Side-chain replacements in an antibody Fv modelled against 1205_t:CDS:1

The target is 1205_t:CDS:1 from Paraglomus brasilianum, whose residues carry no prefix: MSQALQTISQETALVDNIPSLDISRTLTAIQTAITRLDTTTATMTNRIDALTTTMTNRIDALTDRIDNMDTRNLARVLNLRITAPDTTLEVISDTTGNVPQNYPETIAALRAMTRQNIDALLTFYRLQNTGTVENKRIRLAKHLGIRLS

The starting Fv, with heavy (H:) and light (L:) chains each numbered sequentially: VH: DVQLQESGPSLVKPSQTLSLTCSVTGDSISRGYWSWIRKFPGNRLEYMGYVDRDGDTYYNPSLKSRISITRDTSKNQYYLDLNSVTTEDTATYYCANDNLAYWGQGTLVTVSA VL: DIVLTQSPATLSVTPGNSVSLSCRASQSVYGFLHWYQQKSHESPRLLIKYASTLESGIPSRFRGRGRGTRFRLSINSVETEDFGMYFCQQDLSDPLTFGGGTKLEIK

Backbone model:
């Protein structure tokens, strides 16, 4: 496109009494516009690719969070069926899939647990850390799907 | 980089009050639990109690009403008071953080007439 | 109170040999059992938390295991810097309690 327009401009300028620079300037302006469009298109393509990558990563992370939520809720349902104080409880992870080291293995352990360990678990699960130690123990038990009574 | 250091008298007479200070650097005592532990002659360790982030305390029942743990958050210090001491309270006293990962150097307190 | 009984009271070892120290709880502490080292004229140092997790900066020759009422601390290839007292400690329930200690000494 631009080469053909430049050739026409140059040939027209060789004909007598025609201003040769008007056609050449028009063809140069057209070539500049084509180059800007090519640059803009490349930039937009790169931005779309970057956006696509970002969106894919966010969707994958959301899928992982949904799978974690399902696993945690199943564990809570299983814990609700446990009544014997020495039966091993299902472990509830945090929202990122991590498990605490001080998790109560049984209902008996949760009943005996020190305030310090209860506070550490409430912080781990991002729960409110207020009230009496018994209020905290009940709050933790509810989060874990455990019946204390 | 939590550091704890005990200070106070090394000799206390029977029936008096043993008073110790723990100075904390590298963390605020407004967070967590801050403990006192003592080590008797013969290597027996006894957990004495703590003060928590709300200013609430826990005391080992073996010490009953003789013990008081207080704090001053503006100085980043917490304190042990042990009343009516006897020679059986002779021990090295330590302060420590909530998971007992960081301990002070310890101070020997001798109870003797 | 939960009583922690450590054995042996004293353990003599030549550097380079391996040792195992015992801690027994009067009732289950599940995994709420920790190990400390105390050298002469020093404060206690946390070695192992929650029965088996090495504290940051502790050499890998230390290993904890156990659950419930029976716990062991193993030191693979004892070094001269390892001599001193070793205590177990439980924090399942108040009051927190310590074992009577095992003295590790050079043979």
């Amino acid at each position: 496109m631009s080469q053909a327009l430049q050739t026409i401009s140059q040939e027209t300028a060789l004909v007598d009494n025609i201003p040769s620079l008007d056609i050449s300037r028009t063809l140069t302006a057209i070539q500049t516009a084509i180059t800007r469009l090519d640059t803009t298109t490349a930039t937009m393509t790169n931005r779309i690719d970057a956006l696509t990558t970002t969106m894919t990563n966010r969707i994958d992370a959301l899928t992982d969070r949904i799978d974690n939520m399902d696993t945690r809720n199943l564990a809570r349902v299983l814990n609700l069926r446990i009544t014997a104080p020495d039966t091993t409880l299902e472990v509830i992870s945090d929202t990122t899939g991590n498990v605490p080291q001080n998790y109560p293995e049984t209902i008996a352990a949760l009943r005996a647990m020190t305030r310090q360990n209860i506070d550490a678990l409430l912080t781990f699960y991002r729960l409110q850390n207020t009230g009496t130690v018994e209020n905290k123990r009940i709050r933790l038990a509810k989060h874990l799907g455990i019946r204390l009574s | 980089d939590v550091q704890l250091q005990e200070s106070g008298p090394s000799l206390v007479k029977p029936s008096q009050t043993l008073s110790l200070t723990c100075s904390v650097t590298g963390d605020s005592i407004s967070r967590g639990y801050w403990s006192w532990i003592r080590k008797f002659p013969g290597n027996r360790l006894e957990y004495m109690g703590y003060v928590d982030r709300d200013g609430d305390t826990y005391y080992n029942p073996s010490l009953k009403s003789r013990i008081s743990i207080t704090r001053d958050t503006s100085k980043n210090q917490y304190y042990l008071d042990l009343n009516s001491v006897t020679t059986e309270d002779t021990a090295t006293y330590y302060c420590a953080n909530d998971n007992l990962a960081y301990w002070g150097q310890g101070t020997l307190v001798t109870v003797s007439a | 109170d939960i009583v922690l009984t450590q054995s042996p009271a004293t353990l003599s070892v030549t550097p380079g040999n391996s040792v195992s120290l015992s801690c027994r709880a009067s009732q289950s502490v599940y995994g709420f059992l920790h190990w400390y080292q105390q050298k002469s004229h020093e404060s206690p140092r946390l070695l192992i938390k929650y029965a088996s997790t090495l504290e940051s900066g502790i050499p890998s020759r230390f290993r904890g295991r156990g659950r419930g009422t029976r716990f062991r601390l193993s030191i693979n290839s004892v070094e001269t810097e390892d001599f001193g007292m070793y205590f177990c400690q439980q924090d399942l329930s108040d009051p927190l309690t310590f074992g009577g200690g095992t003295k590790l000494e050079i043979k």

All structures and outcomes below are computed predictions, plausible but untested by experiment.

Design 1. The replacement L:Y30D is made in the starting Fv. The CDR-L1 tyrosine lies against E105 and T106 in a target loop and A109 in a helix, and hydrogen-bonds to T106. The result is a predicted loss, and the starting Fv remains the working design. The variant cannot be placed reliably on the target. Aspartate probably covers too little of the surface that the ring spanned, and its charge may be unwelcome near E105.

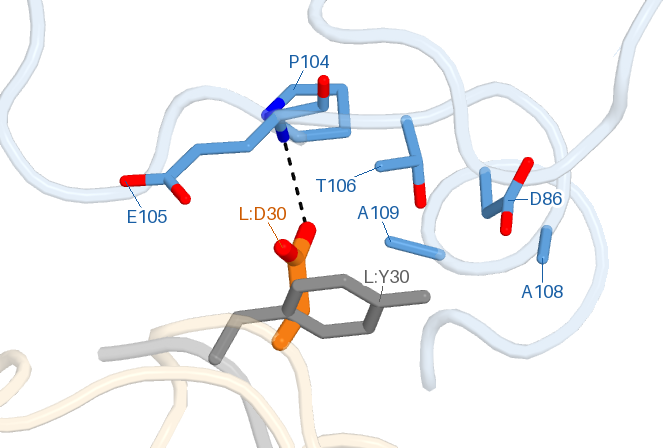
L:Y30D near target E105, T106 and A109, with the old side chain in gray, the new one in orange and target residues in blue. Dashes in these pictures mark polar contacts in a single prediction; the discussion ignores those that don't recur across predictions.

Design 2. H:Y33H + L:F32W + L:Y50Q + L:L96V alters both chains. H:Y33 in CDR-H1 rests against R115, Q116 and D119 and hydrogen-bonds to D119. L:F32 contacts N102, M113 and N117, L:Y50 covers Q101 and N102, and L:L96 only grazes T114. The set is predicted to impair binding severely and is discarded. No dependable complex emerges. Changing several aromatic side chains at once may spoil the fit, but the loss cannot be assigned to any one replacement.

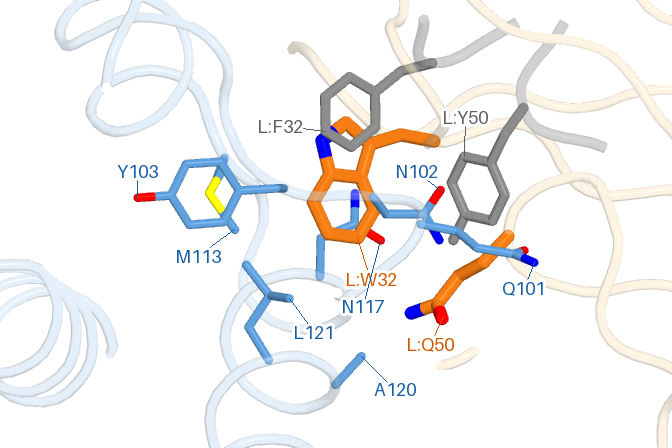
L:F32W and L:Y50Q with target Q101, N102, M113 and N117.

Design 3. L:G31R adds a side chain to CDR-L1, where the glycine has no consistent contact with the target. This is expected to help, and the variant becomes the working design. The arginine forms a salt bridge with E105, which already pairs with the framework residue L:R67. The likely benefit is extra positive charge beside an acidic residue, obtained without giving up an existing side chain.

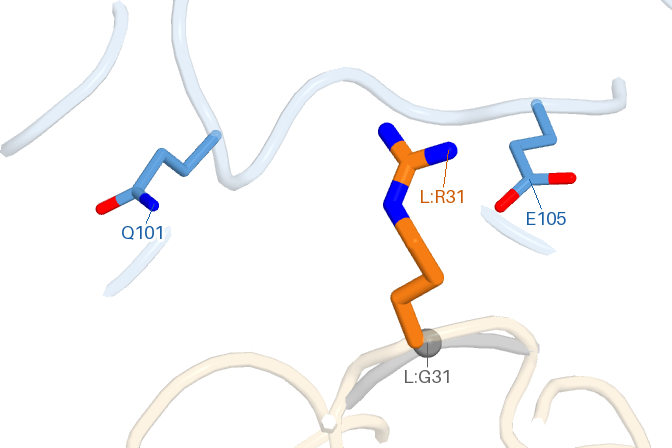
L:G31R with target Q101 and E105.

Design 4. L:D91S changes a CDR-L3 residue whose backbone hydrogen-bonds to N117. The replacement is predicted to improve binding and joins L:G31R in the working design. Serine makes the same backbone bond, so the contacts do not explain the gain. One possibility is that a small neutral group is easier to accommodate at the interface than a carboxylate, which is costly to remove from water.

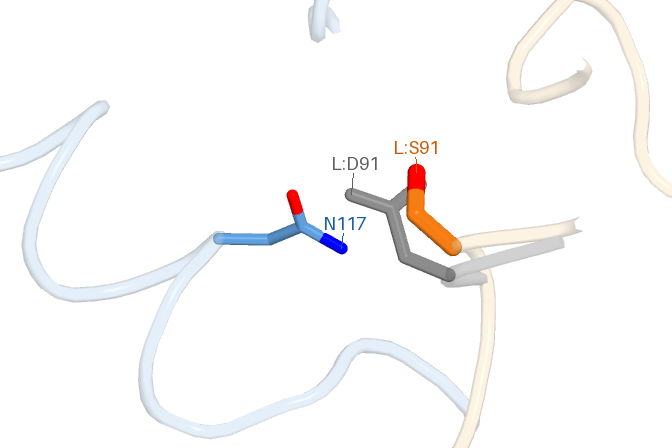
L:D91S beside target N117.

Design 5. L:S93T adds a methyl group to a CDR-L3 serine that rests against A112. Predicted binding is essentially unchanged, and the working design keeps serine. Threonine preserves the contact and adds a hydrogen bond to the backbone of A112. Such a bond may merely substitute for one to water, leaving little net benefit.

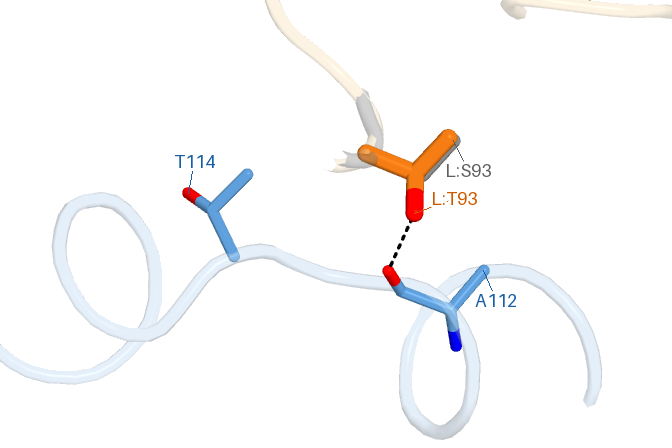
L:S93T with target A112 and T114.

Design 6. The replacements are H:Y50N + H:D98E + L:S91I + L:L92Q. In the working design, H:Y50 of CDR-H2 lies against R115 and hydrogen-bonds to it, while H:D98 of CDR-H3 brushes Q116. L:S91 bonds to N117 through its backbone, and L:L92 touches A109 and A112 and shares a main-chain hydrogen bond with T114. The combination is expected to hurt and is not kept. H:N50 still bonds to R115, as H:Y33 now does, but the ring's packing is gone. H:E98 stays marginal and L:I91 retains the backbone bond. L:Q92 keeps its contacts with A109 and T114 and bonds to the A109 backbone, but leaves A112. The added polar contacts may fail to compensate for lost nonpolar ones, though no replacement is isolated.

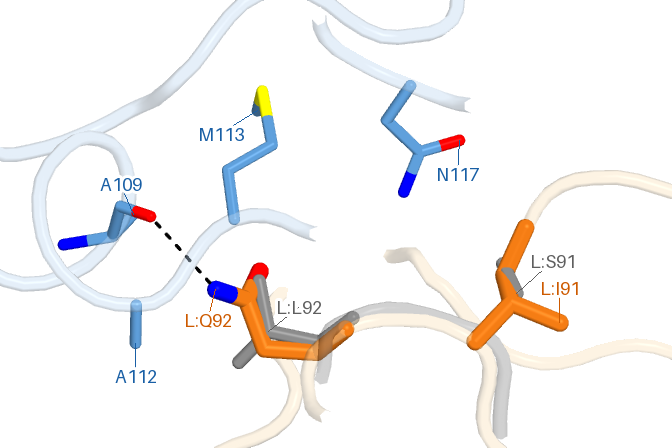
L:L92Q and L:S91I with target A109, A112, M113 and N117.

Design 7. H:D52Y + L:Y50K + L:T53S + L:S91A affects both CDR2 loops and CDR-L3. H:D52 forms a salt bridge with R115, L:Y50 covers Q101 and N102, L:T53 touches and hydrogen-bonds to Q101, and L:S91 has its backbone bond to N117. A large predicted loss follows, so the working design stands. H:Y52 lies against R115 and bonds to D119, but the salt bridge disappears, along with the bond from H:Y50 to R115. L:K50 and L:S53 scarcely reach N102 and Q101, respectively, while L:A91 keeps the backbone bond. A weaker hold on both R115 and the Q101 loop is a likely cause.

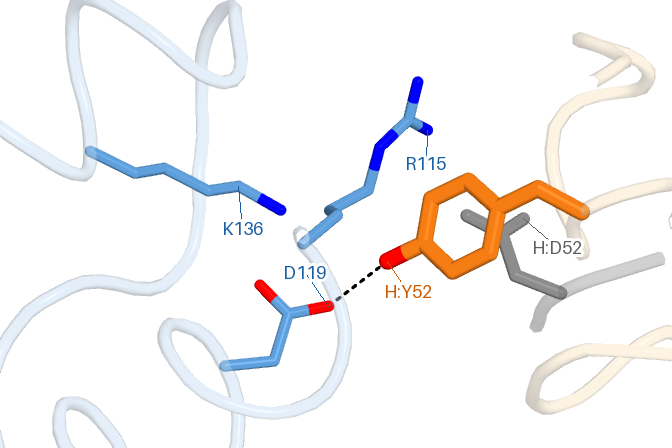
H:D52Y with target R115, D119 and K136.

Design 8. L:R31G + L:T53N + L:S91D + L:S93T restores the starting residues at L:31 and L:91 and changes two others. L:R31 only brushes E105 in this model of the working design, so its salt bridge appears unsteady. L:T53 bonds to Q101, the L:S91 backbone bonds to N117, and L:S93 touches A112. The set is expected to hurt considerably and is dropped. L:N53 loses the bond to Q101 and most of the contact, while L:G31 and L:D91 contact the target much as their predecessors do. L:T93 and H:R53 gain bonds to the backbones of A112 and N129, respectively. Since L:S93T is neutral alone, the loss probably comes from undoing the earlier gains, from loosening Q101, or from both.

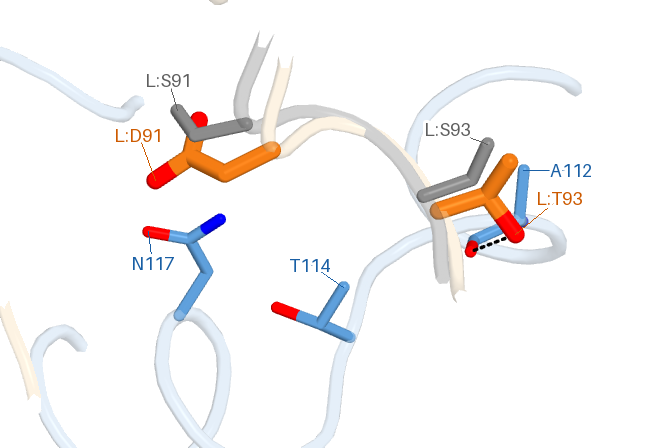
L:S93T and L:S91D with target A112, T114 and N117.

Design 9. L:L92S shortens the CDR-L3 leucine that sits against A109 and A112 and pairs its main chain with T114. On its own, this replacement is predicted to impair binding sharply, and leucine is retained. The model finds no convincing placement for the variant. Serine could in principle make the same main-chain bond, which suggests that the side chain's fit against the helical alanines is what matters.

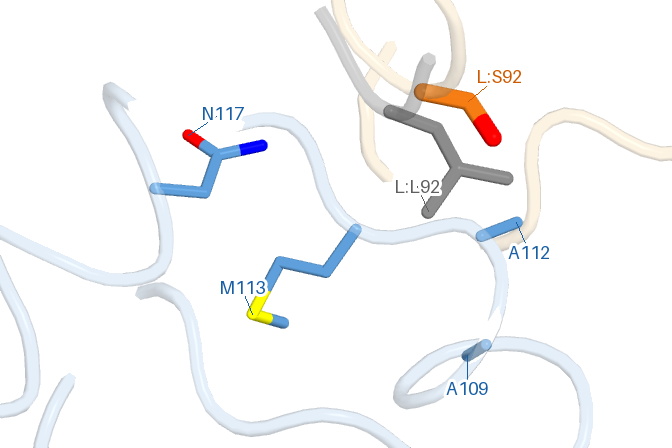
L:L92S with target A109, A112, M113 and N117.

Design 10. H:D98T removes a charge from CDR-H3, at a residue that makes only glancing contact with Q116. It is expected neither to help nor to hurt, and the working design is unchanged. Threonine is just as peripheral as aspartate, which probably explains the lack of effect.

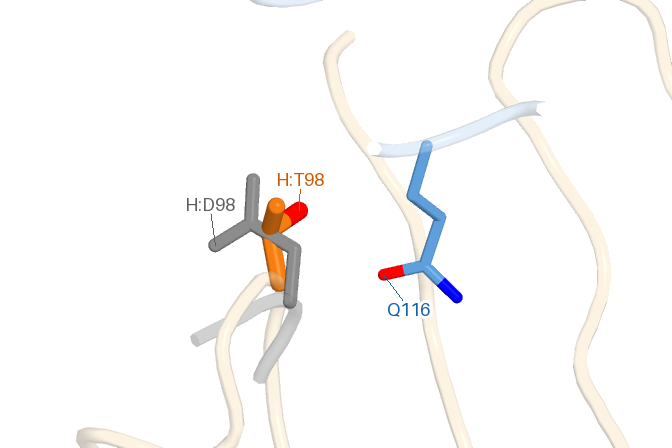
H:D98T near target Q116.

Design 11. L:L92Y puts an aromatic ring in place of the leucine that contacts A109 and A112 and shares a main-chain bond with T114. The outcome is a large predicted loss, and leucine again stays. The position of the Fv on the target becomes uncertain. With both serine and tyrosine faring badly, the site seems to need a particular size and shape: a medium aliphatic side chain suits the alanines, whereas a rigid ring may crowd them.

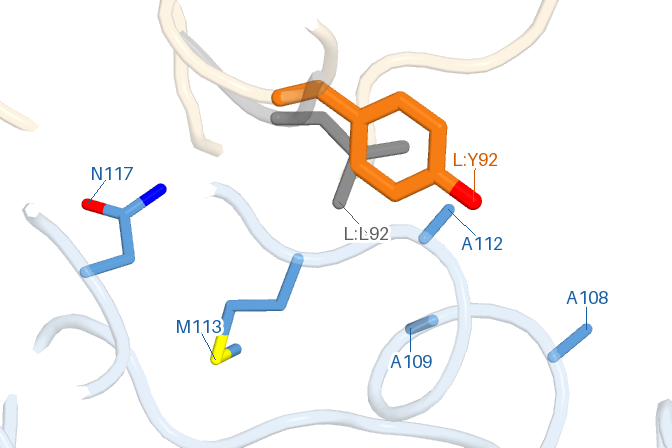
L:L92Y with target A108, A109, A112 and M113.

Design 12. This design carries H:R53Y + L:Y30R + L:T53G + L:D94F. H:R53 in CDR-H2, which forms a salt bridge with D119 in the starting Fv, now only skims D119 and N129. L:Y30 spans E105, T106 and A109 and bonds to T106, L:T53 bonds to Q101, and L:D94 rests on T114. Together the replacements are expected to hurt badly, and none is adopted. No trustworthy arrangement of the complex is obtained. Removal of L:Y30 is a plausible contributor, as in design 1, even though arginine complements the charge of E105. The individual effects remain unresolved.

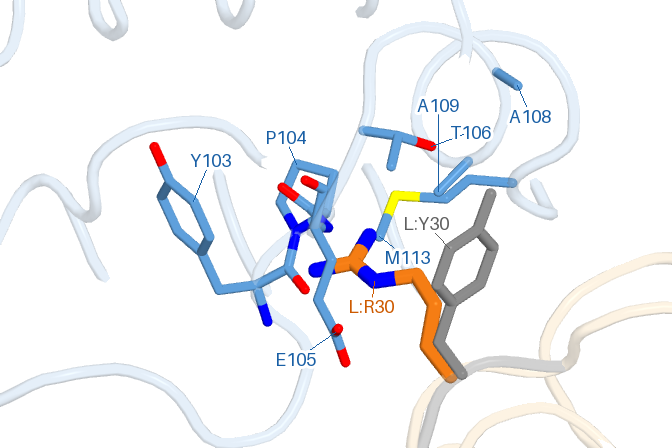
L:Y30R, laid onto the earlier design's pose, with target E105, T106 and A109.

Design 13. L:Y50Q, part of design 2, is now made alone at the CDR-L2 tyrosine covering Q101 and N102. It is predicted to impair binding, so tyrosine stays. Glutamine makes only faint contact with either residue, and L:T53 also stops packing against Q101. A flat ring probably offers these amide side chains a broad surface that a flexible chain cannot, consistent with the sparse contact of lysine in design 7.

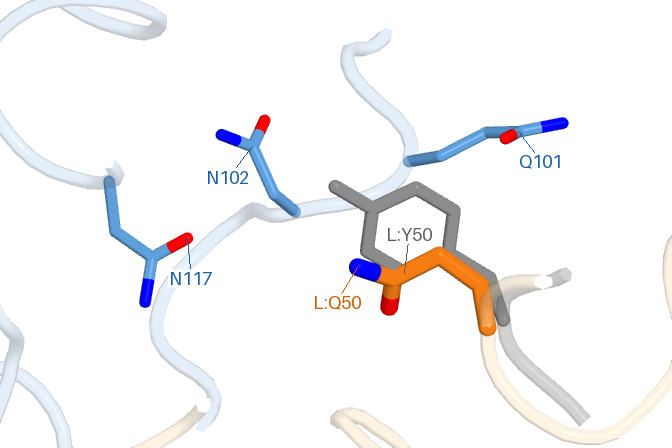
L:Y50Q with target Q101, N102 and N117.

Design 14. The replacements are H:Y50E + H:R53Y + H:D98T + L:S93T. H:Y50 lies against R115 and bonds to it, H:R53 skims D119 and N129, H:D98 brushes Q116, and L:S93 touches A112. The result is a predicted gain, and all four enter the working design. H:E50 forms a salt bridge with R115, a charge pairing unavailable to the asparagine of design 6. H:Y53 lies against D119 and hydrogen-bonds to both D119 and K136, whereas the starting arginine placed a like charge near K136. The backbones of H:D56 and H:N99 gain bonds to R115 and Q116, respectively. H:T98 remains marginal, and L:T93 bonds to the A112 backbone. Because each threonine is neutral alone, the CDR-H2 pair is the likelier source of the gain, although its two members are not separated.

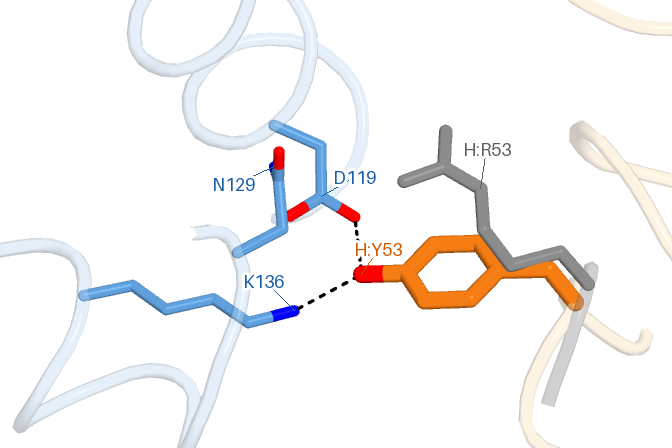
H:R53Y with target D119, N129 and K136.

Design 15. H:Y33P + L:Y30V + L:Y50T + L:T93M replaces three tyrosines and a threonine. H:Y33 contacts R115, Q116 and D119, L:Y30 contacts E105, T106 and A109, and L:Y50 covers Q101 and N102. L:T93 touches A112 and bonds to its backbone. A large loss is predicted, and the working design is retained. The model cannot settle on a binding mode. Losing the rings, together with the tyrosine hydrogen bonds to D119 and T106, probably strips away much of the interface, and proline may also distort CDR-H1. The share of each replacement is unknown.

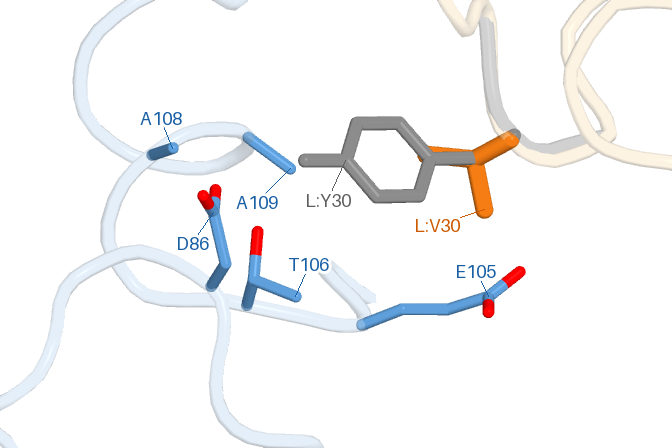
L:Y30V, laid onto the earlier design's pose, with target E105, T106 and A109.

Design 16. H:Y58S shortens a CDR-H2 residue that only just reaches R115. The predicted effect is negligible, and the replacement is not carried forward. H:S58 and H:Y33 gain hydrogen bonds to R115, while the backbone of H:T57 loses its bond to that residue. The arginine appears to exchange partners without net benefit.

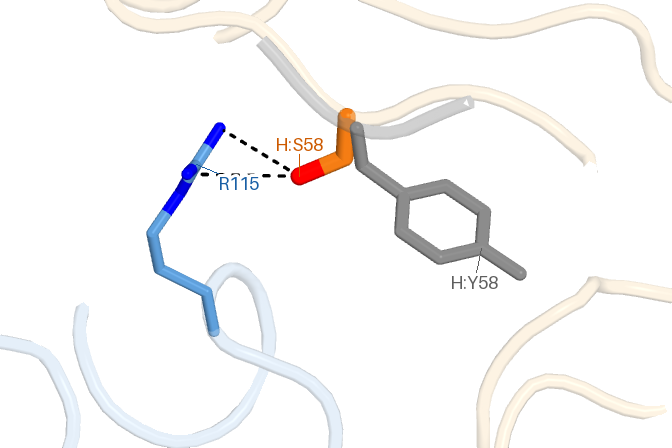
H:Y58S beside target R115.

The best design overall is design 14, which carries H:Y50E + H:R53Y + H:D98T + L:G31R + L:D91S + L:S93T. It is predicted to bind far better than the starting Fv, and its interface is modelled with confidence.

Its sequence is: VH: DVQLQESGPSLVKPSQTLSLTCSVTGDSISRGYWSWIRKFPGNRLEYMGEVDYDGDTYYNPSLKSRISITRDTSKNQYYLDLNSVTTEDTATYYCANTNLAYWGQGTLVTVSA VL: DIVLTQSPATLSVTPGNSVSLSCRASQSVYRFLHWYQQKSHESPRLLIKYASTLESGIPSRFRGRGRGTRFRLSINSVETEDFGMYFCQQSLTDPLTFGGGTKLEIK

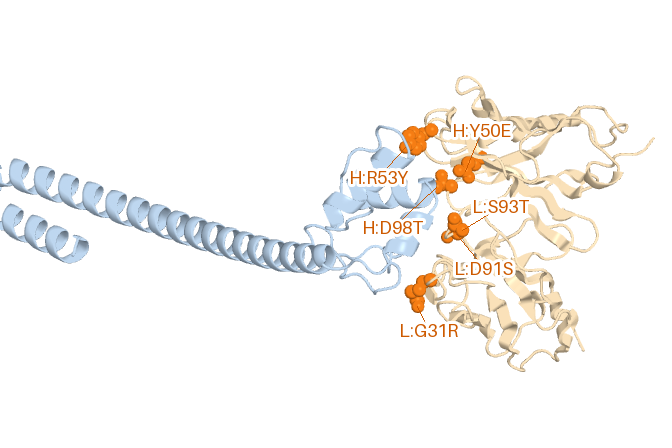
The final complex, with the target in pale blue, the binder in pale orange and side chains that differ from the start as orange spheres.

Against this target, the predictions favor a heavy chain that surrounds R115 with acidic side chains, H:E50 and H:D52, and sets tyrosines H:Y33 and H:Y53 against D119, with the latter also reaching K136. These preferences rest on combined replacements. In the light chain, single replacements support keeping tyrosine at L:30 over E105, T106 and A109, tyrosine at L:50 over Q101 and N102, and leucine at L:92 against A109. They also favor small, neutral serine at L:91 and arginine at L:31, although the latter's salt bridge to E105 is not a steady feature of the final interface. L:F32 against M113, L:T53 at Q101 and L:R67 at E105 belong to that interface too, but are never varied alone.

H:58, H:98 and L:93 tolerate the single replacements tried, and an extra hydrogen bond does not by itself bring a predicted gain. The predictions argue against removing the light-chain tyrosine rings, making L:92 much smaller or bulkier, returning a negative charge to L:91 and, less certainly, giving up charge pairing with R115.